Designing a minibinder against tropinone reductase I

The target is tropinone reductase I from Pentapetalae, possibly a single domain of it.

Target sequence: MTALVTGGTRGIGHAVVEELAELGATVYTCSRNEEALNKCLQEWSVKGFKVNGCVCDVSSRPQRVKLIQNVSSAFHGKLNILVSSITPM

Starting binder sequence: SSSLREIVISVEELGERVLVYPAAEVDEDAESPEDRAIIRNVVRDVVSLAKETGLLIVVEFPARESSQ

All structures and effects on binding here are computational predictions, not measurements.

Variant 1. Assume Arg40→Gln is introduced into the binder's second helix. Is binding predicted to drop? Prediction: No, it stays about level with the starting design, which remains the baseline. Arg40 forms a salt bridge with target Glu19, whereas glutamine lies against the same residue and offers a hydrogen bond. A neutral polar partner seems to serve as well as a charged one.

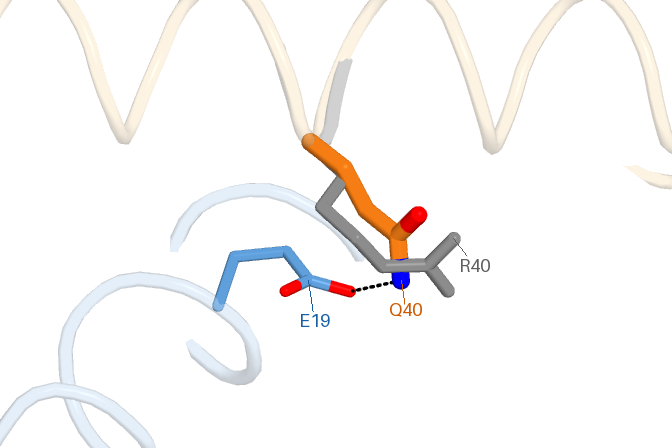
Arg40→Gln beside target Glu19, with the old side chain in gray, the new one in orange and target residues in blue. Each close-up shows one of several predicted models, with close polar atoms joined by dashes; the text follows the consensus of the predictions, so the two can differ.

Variant 2. Is Pro62→Ile, in the binder's third strand, likely to gain or lose affinity? Prediction: It is likely to gain, and becomes the baseline. Proline has no consistent contact with the target, and isoleucine only grazes target Ile86. So small a contact hardly explains the gain, but isoleucine suits a β-strand better than proline and may steady the segment that pairs with the target.

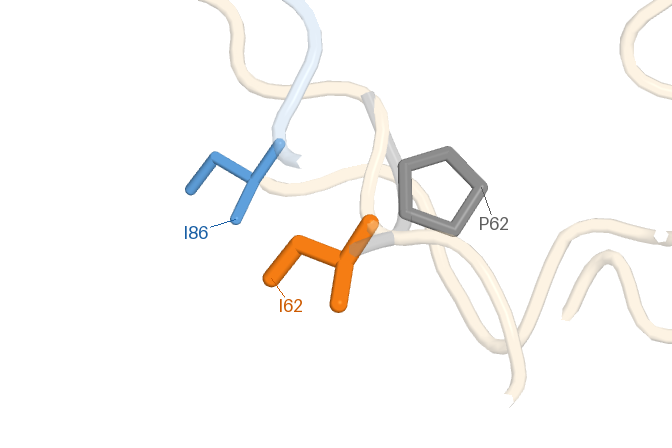
Pro62→Ile near target Ile86.

Variant 3. Where does Arg40→His land relative to the baseline? Prediction: On par, so Arg40 stays. Like glutamine, histidine replaces the salt bridge to target Glu19 with a hydrogen bond while still resting against it. This again suggests that the full positive charge is dispensable.

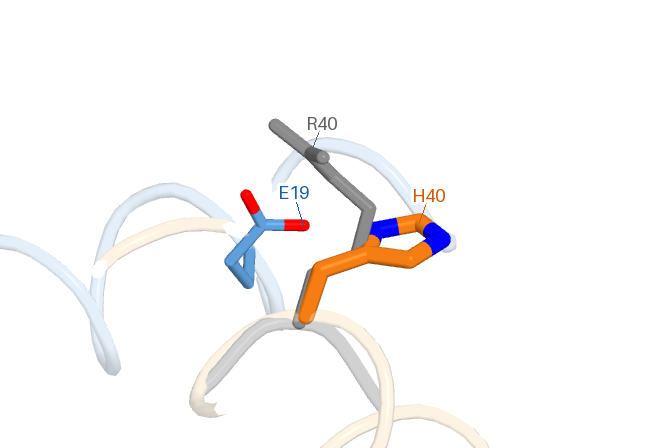
Arg40→His beside target Glu19.

Variant 4. Suppose Asp29→Glu is made in the loop after the binder's second strand. Is binding expected to weaken? Prediction: No, it holds, and the baseline stands. Asp29 only brushes target Gly11 in the baseline, while the longer glutamate reaches target Arg10 to form a salt bridge. Binder Phe61 meanwhile loses contact with target Ser85. A charge pair on a loop may add little because water competes for both partners.

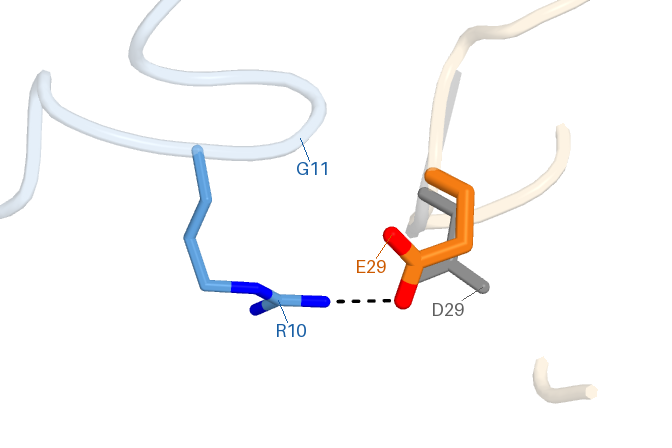
Asp29→Glu with target Arg10 and Gly11.

Variant 5. Is Leu4→Met + Asp29→Trp + Lys51→Glu likely to raise or lower affinity? Prediction: It is likely to lower it, and is dropped. In the binder's first helix, methionine gives up the contact Leu4 has with target Ile12. Trp29 now lies against Ile12, while binder Glu28 loses its backbone hydrogen bond to that residue and binder Ala30 loses touch with it. Position 51, in the second helix, still meets target Met1. The bulky tryptophan may disturb the loop, but no single swap can be blamed.

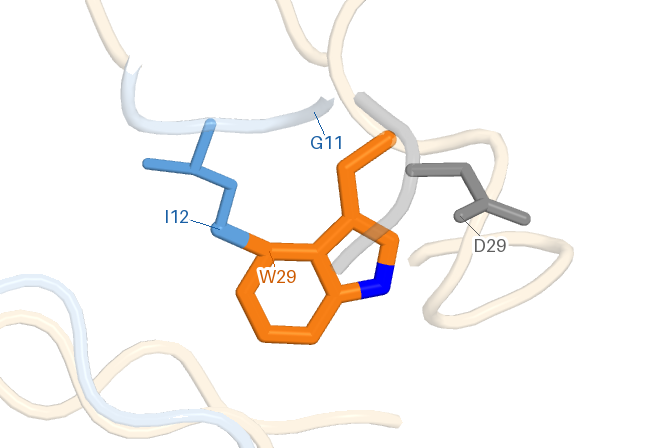
Asp29→Trp with target Gly11 and Ile12.

Variant 6. How does Asp29→Ser + Arg44→Met + Arg64→Glu compare with the baseline? Prediction: About equal, and none is kept. Before and after, binder position 29 skims target Gly11, position 44 in the second helix skims target Leu23, and position 64 in the third strand has no lasting contact. Such marginal roles may explain the tolerance, although binder Val43 and Val47 do lose contact with target Val16 and Leu23, respectively.

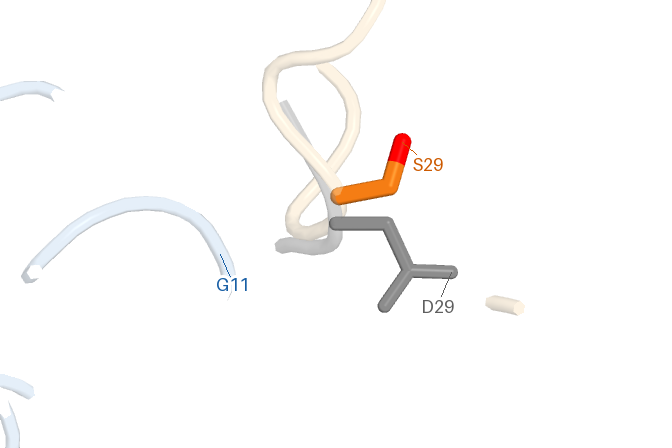
Asp29→Ser near target Gly11.

Variant 7. Assume Asp27→Glu is introduced into the binder's second strand. Is binding predicted to fall? Prediction: No, it stays level, and Asp27 remains. Either residue makes only glancing contact with target Ile12, so lengthening the acidic side chain apparently finds no new partner.

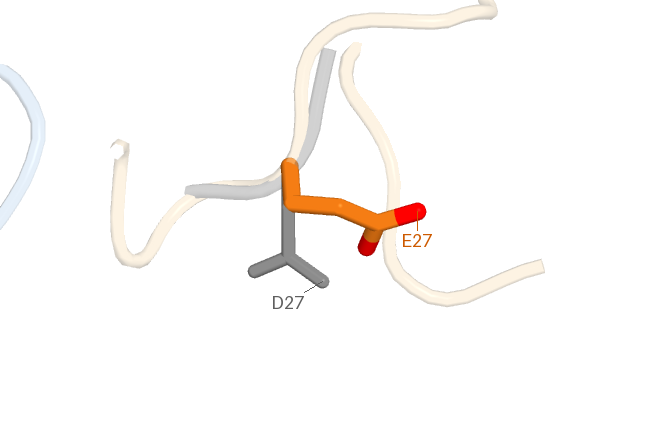
Asp27→Glu, with no target residue close enough to be drawn.

Variant 8. Is Leu56→Pro, at the start of the binder's third strand, likely to gain or lose affinity? Prediction: Probably neither, so the baseline is unchanged. Leucine rests against target Leu79, Asn80 and Ile81, while proline merely brushes the first two. The large side chain seems unnecessary, and the end of a strand may accommodate proline more easily than its middle.

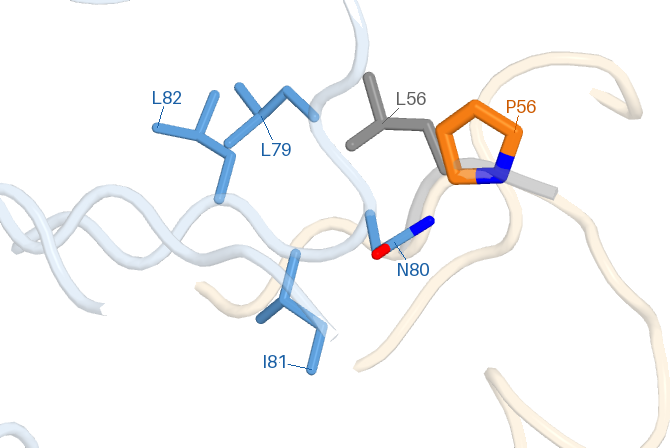
Leu56→Pro with target Leu79, Asn80, Ile81 and Leu82.

Variant 9. Where does Leu55→Lys, in the loop before that strand, land against the baseline? Prediction: Above it, and Lys55 is carried forward. Both side chains only graze target Asn80, so the local contact does not explain the gain. Elsewhere, binder Glu6 forms a salt bridge with target Arg64 and binder Ile7 settles against that arginine, while binder Arg36 loses its bridges to target Glu18 and Glu19. The benefit may come indirectly, through the seating of the first helix.

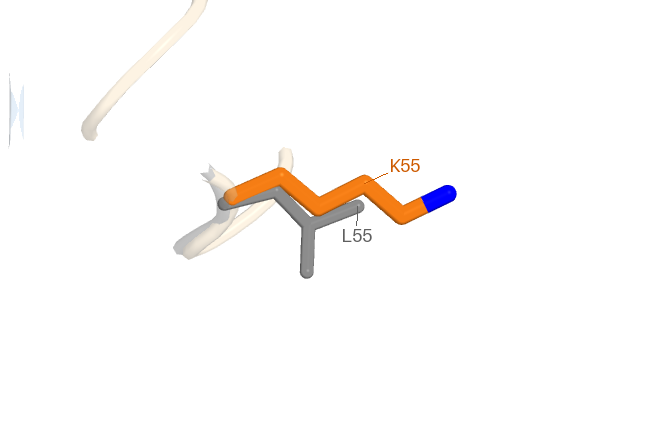
Leu55→Lys, with no target residue near enough to be shown.

Variant 10. Suppose Ser10→Glu + Val46→Ala + Leu56→Val is introduced. Is binding predicted to drop? Prediction: No, it rises, and all three swaps enter the baseline. In the binder's first helix, Ser10 has no stable contact, whereas glutamate lies along target Arg64 and pairs with its charge. Ala46, in the second helix, keeps valine's contact with target Ile81, and Val56 retains only target Leu79. Binder Leu14 and Arg44 also come to rest on target Ile68 and Leu23, respectively. Smaller side chains may let the helices sit closer, but this variant cannot apportion the credit.

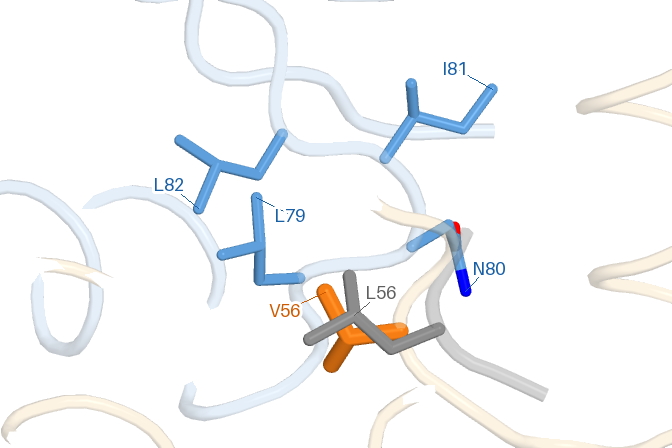
Leu56→Val with target Leu79, Asn80, Ile81 and Leu82.

Variant 11. Is Phe61→Thr, in the binder's third strand, likely to strengthen or weaken binding? Prediction: It is likely to weaken it greatly, so Phe61 stays. Phenylalanine covers target Ile12, Val16 and Val83, and threonine reaches only Ile12 among these. The backbone hydrogen bonds to target Ser84 and Ile86 survive, and threonine adds hydrogen bonds to Ser85 and the Ser84 backbone. These polar gains apparently cannot replace a large ring in a hydrophobic patch.

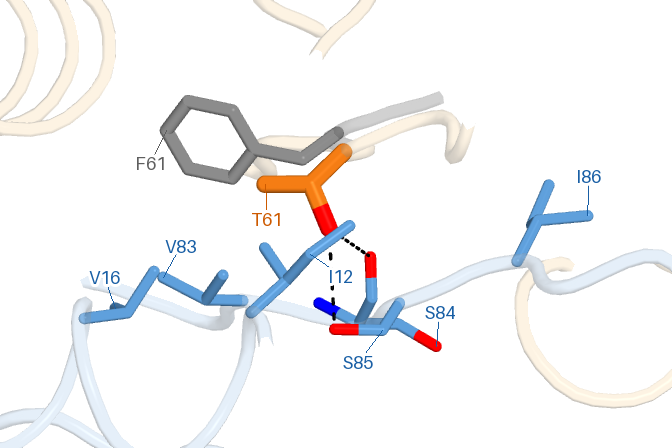
Phe61→Thr with target Ile12, Val16, Val83, Ser84, Ser85 and Ile86.

Variant 12. Where does Val58→Pro, within the same strand, stand relative to the baseline? Prediction: Far below it, and Val58 is retained. Both residues touch target Leu82, but binder Val59 next door loses its contact with target Val83. Proline lacks a backbone NH and restricts the chain's shape, so it probably distorts the strand where it pairs with the target. A new salt bridge from binder Glu13 to target Arg61 does not rescue it.

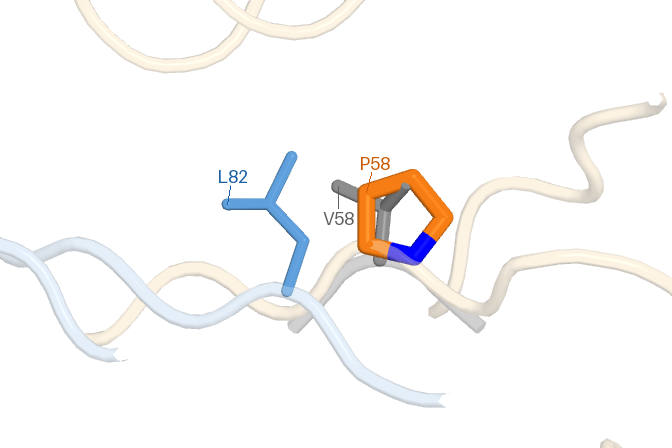
Val58→Pro beside target Leu82.

Variant 13. Assume Ala50→Leu is made in the binder's second helix. Is binding expected to decline? Prediction: Yes, it declines, and Ala50 stays. Alanine touches target Met1, and leucine extends to target Asn80 and Ile81 as well. However, binder Leu4, Glu6 and Ile7 lose their contacts with target Leu82, Arg64 and Val58, respectively. The added bulk seems to shift the binder at the first helix's expense.

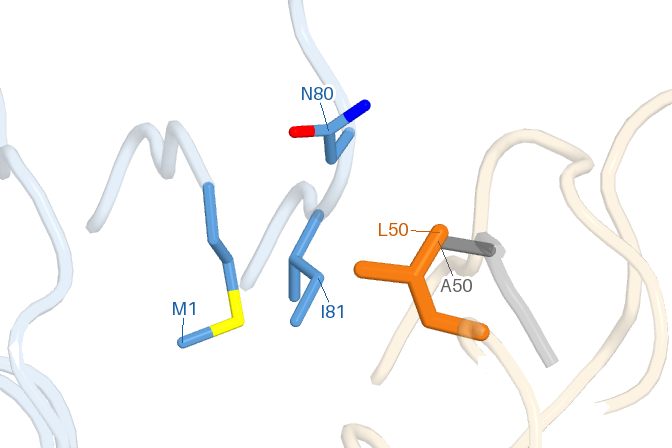
Ala50→Leu with target Met1, Asn80 and Ile81.

Variant 14. Is Ser3→Glu, in the binder's first helix, likely to gain or lose affinity? Prediction: It is likely to lose a great deal, and is set aside. Serine sits against target Val58, while glutamate finds no consistent partner. The same first-helix contacts vanish as with Ala50→Leu, and binder Leu4 moves to target Ile12. A longer, charged side chain probably fits poorly beside the nonpolar valine and displaces the helix.

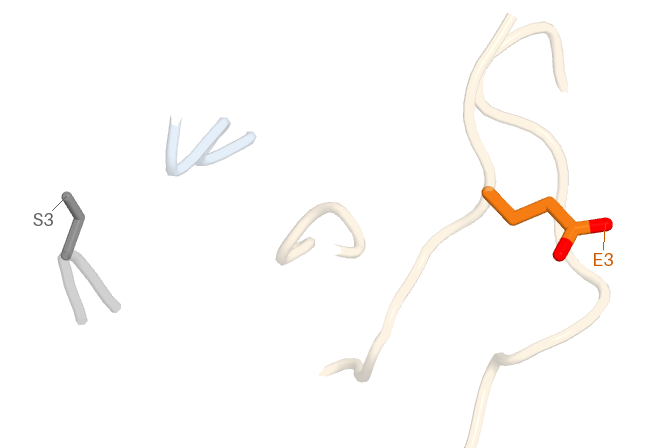
Ser3→Glu, with the old binder overlaid on the new pose and no target residue close enough to be drawn.

Variant 15. Where does Val56→Ala + Glu60→Lys + Ala63→Ser, all in the binder's third strand, land against the baseline? Prediction: Below it, so none is adopted. Ala56 only skims target Leu79 and Asn80, where valine rests firmly on Leu79. Lys60 keeps glutamate's contact with target Ile86. Ser63 preserves the backbone hydrogen bond to Ile86 but loses alanine's contact with target Thr87, and binder Arg40 loses its bridge to target Glu19. Looser packing may contribute, though the swaps' effects cannot be separated.

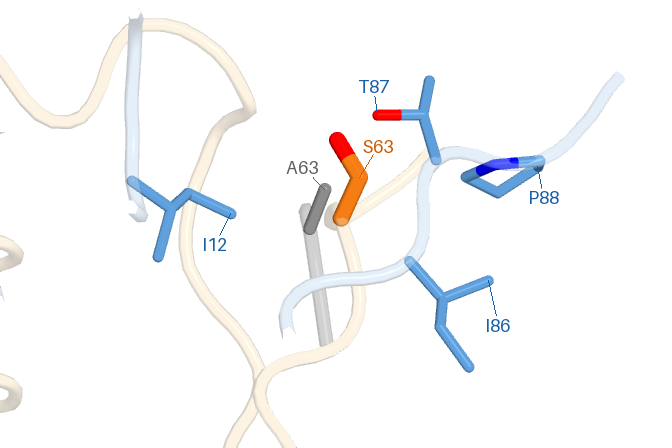
Ala63→Ser with target Ile12, Ile86, Thr87 and Pro88.

Variant 16. Suppose Val59→Phe is introduced into that strand. Is binding predicted to drop? Prediction: Yes, sharply, and Val59 is kept. Phenylalanine retains the backbone hydrogen bonds to target Leu82 and Ser84 and the contact with Val83, and it also reaches Ile81. The contacts alone do not explain the loss, though the ring may crowd a space suited to valine.

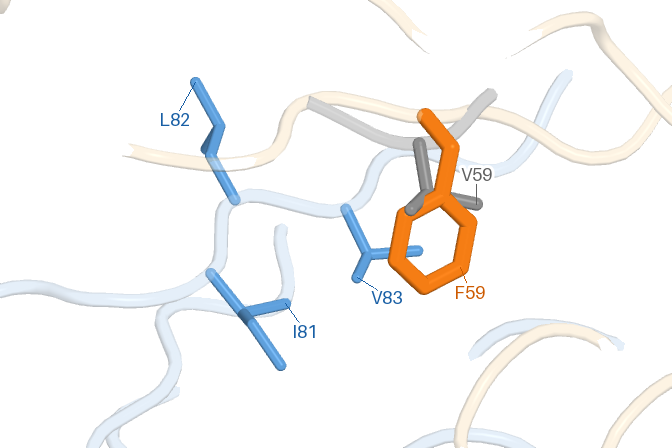
Val59→Phe with target Ile81, Leu82 and Val83.

Variant 17. Is Ala46→Val, which restores the original residue in the binder's second helix, likely to raise or lower affinity? Prediction: It is likely to lower it substantially, so Ala46 remains. Both residues touch target Ile81, but with valine, binder Leu4, Leu14 and Arg44 lose target Leu82, Ile68 and Leu23, respectively. The latter two contacts arrived in variant 10. This isolated reversal suggests that alanine matters in the present baseline, perhaps because it permits a closer fit.

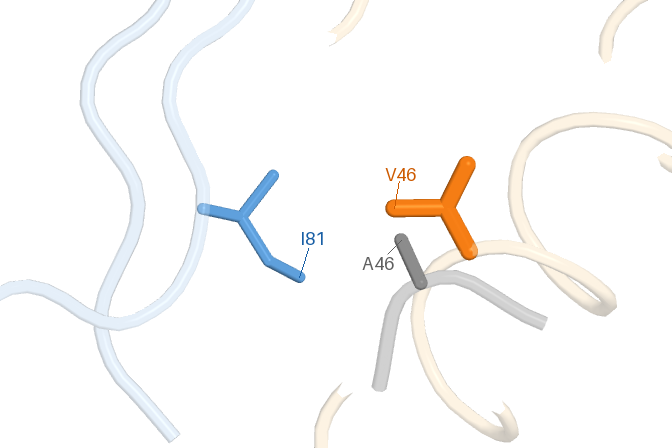
Ala46→Val beside target Ile81.

The best design overall is variant 10, which carries Ser10→Glu + Val46→Ala + Leu55→Lys + Leu56→Val + Pro62→Ile. It is predicted to bind far better than the starting design, and its interface is modelled with confidence.

Final binder sequence: SSSLREIVIEVEELGERVLVYPAAEVDEDAESPEDRAIIRNVVRDAVSLAKETGKVIVVEFIARESSQ

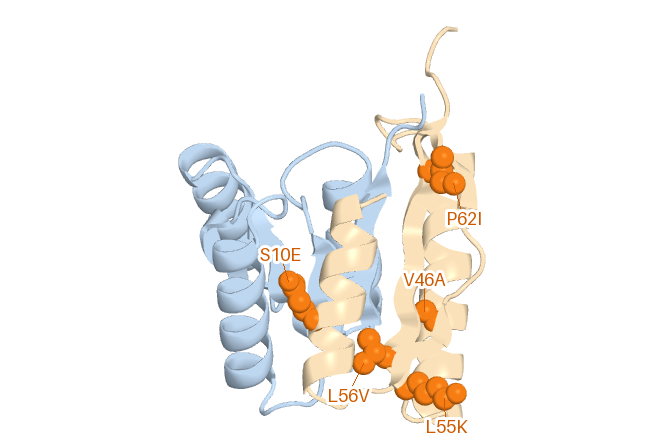
The whole final complex, with the target in pale blue, the binder in pale orange and side chains that differ from the start as orange spheres.

The predictions favor a binder strand that pairs with the target from Asn80 to Ile86, using the backbone of binder Ile57, Val59, Phe61 and Ala63. This strand does best with compact valines at 58 and 59, a large hydrophobic ring at 61 to cover target Ile12, Val16 and Val83, and isoleucine rather than proline at 62. Proline is tolerated at position 56, where the strand begins.

In the binder's second helix, the predictions favor small alanines at 46 and 50, facing target Ile81 and Met1, and a hydrogen-bonding or positive side chain at 40 for target Glu19. The first helix is best modelled with a small serine at 3 against target Val58, nonpolar Leu4, Ile7 and Leu14 against target Leu82, Val58 and Ile68, and glutamates at 6 and 10 beside target Arg64, though most of these were not tested singly. Lysine is preferred to leucine at binder position 55, while modest swaps at 27 and 29 make little difference.

The changes to avoid, by these predictions, are proline within the paired strand, a small polar residue at binder position 61, glutamate at 3, and extra bulk at 46, 50 or 59, even when it adds contact with the target.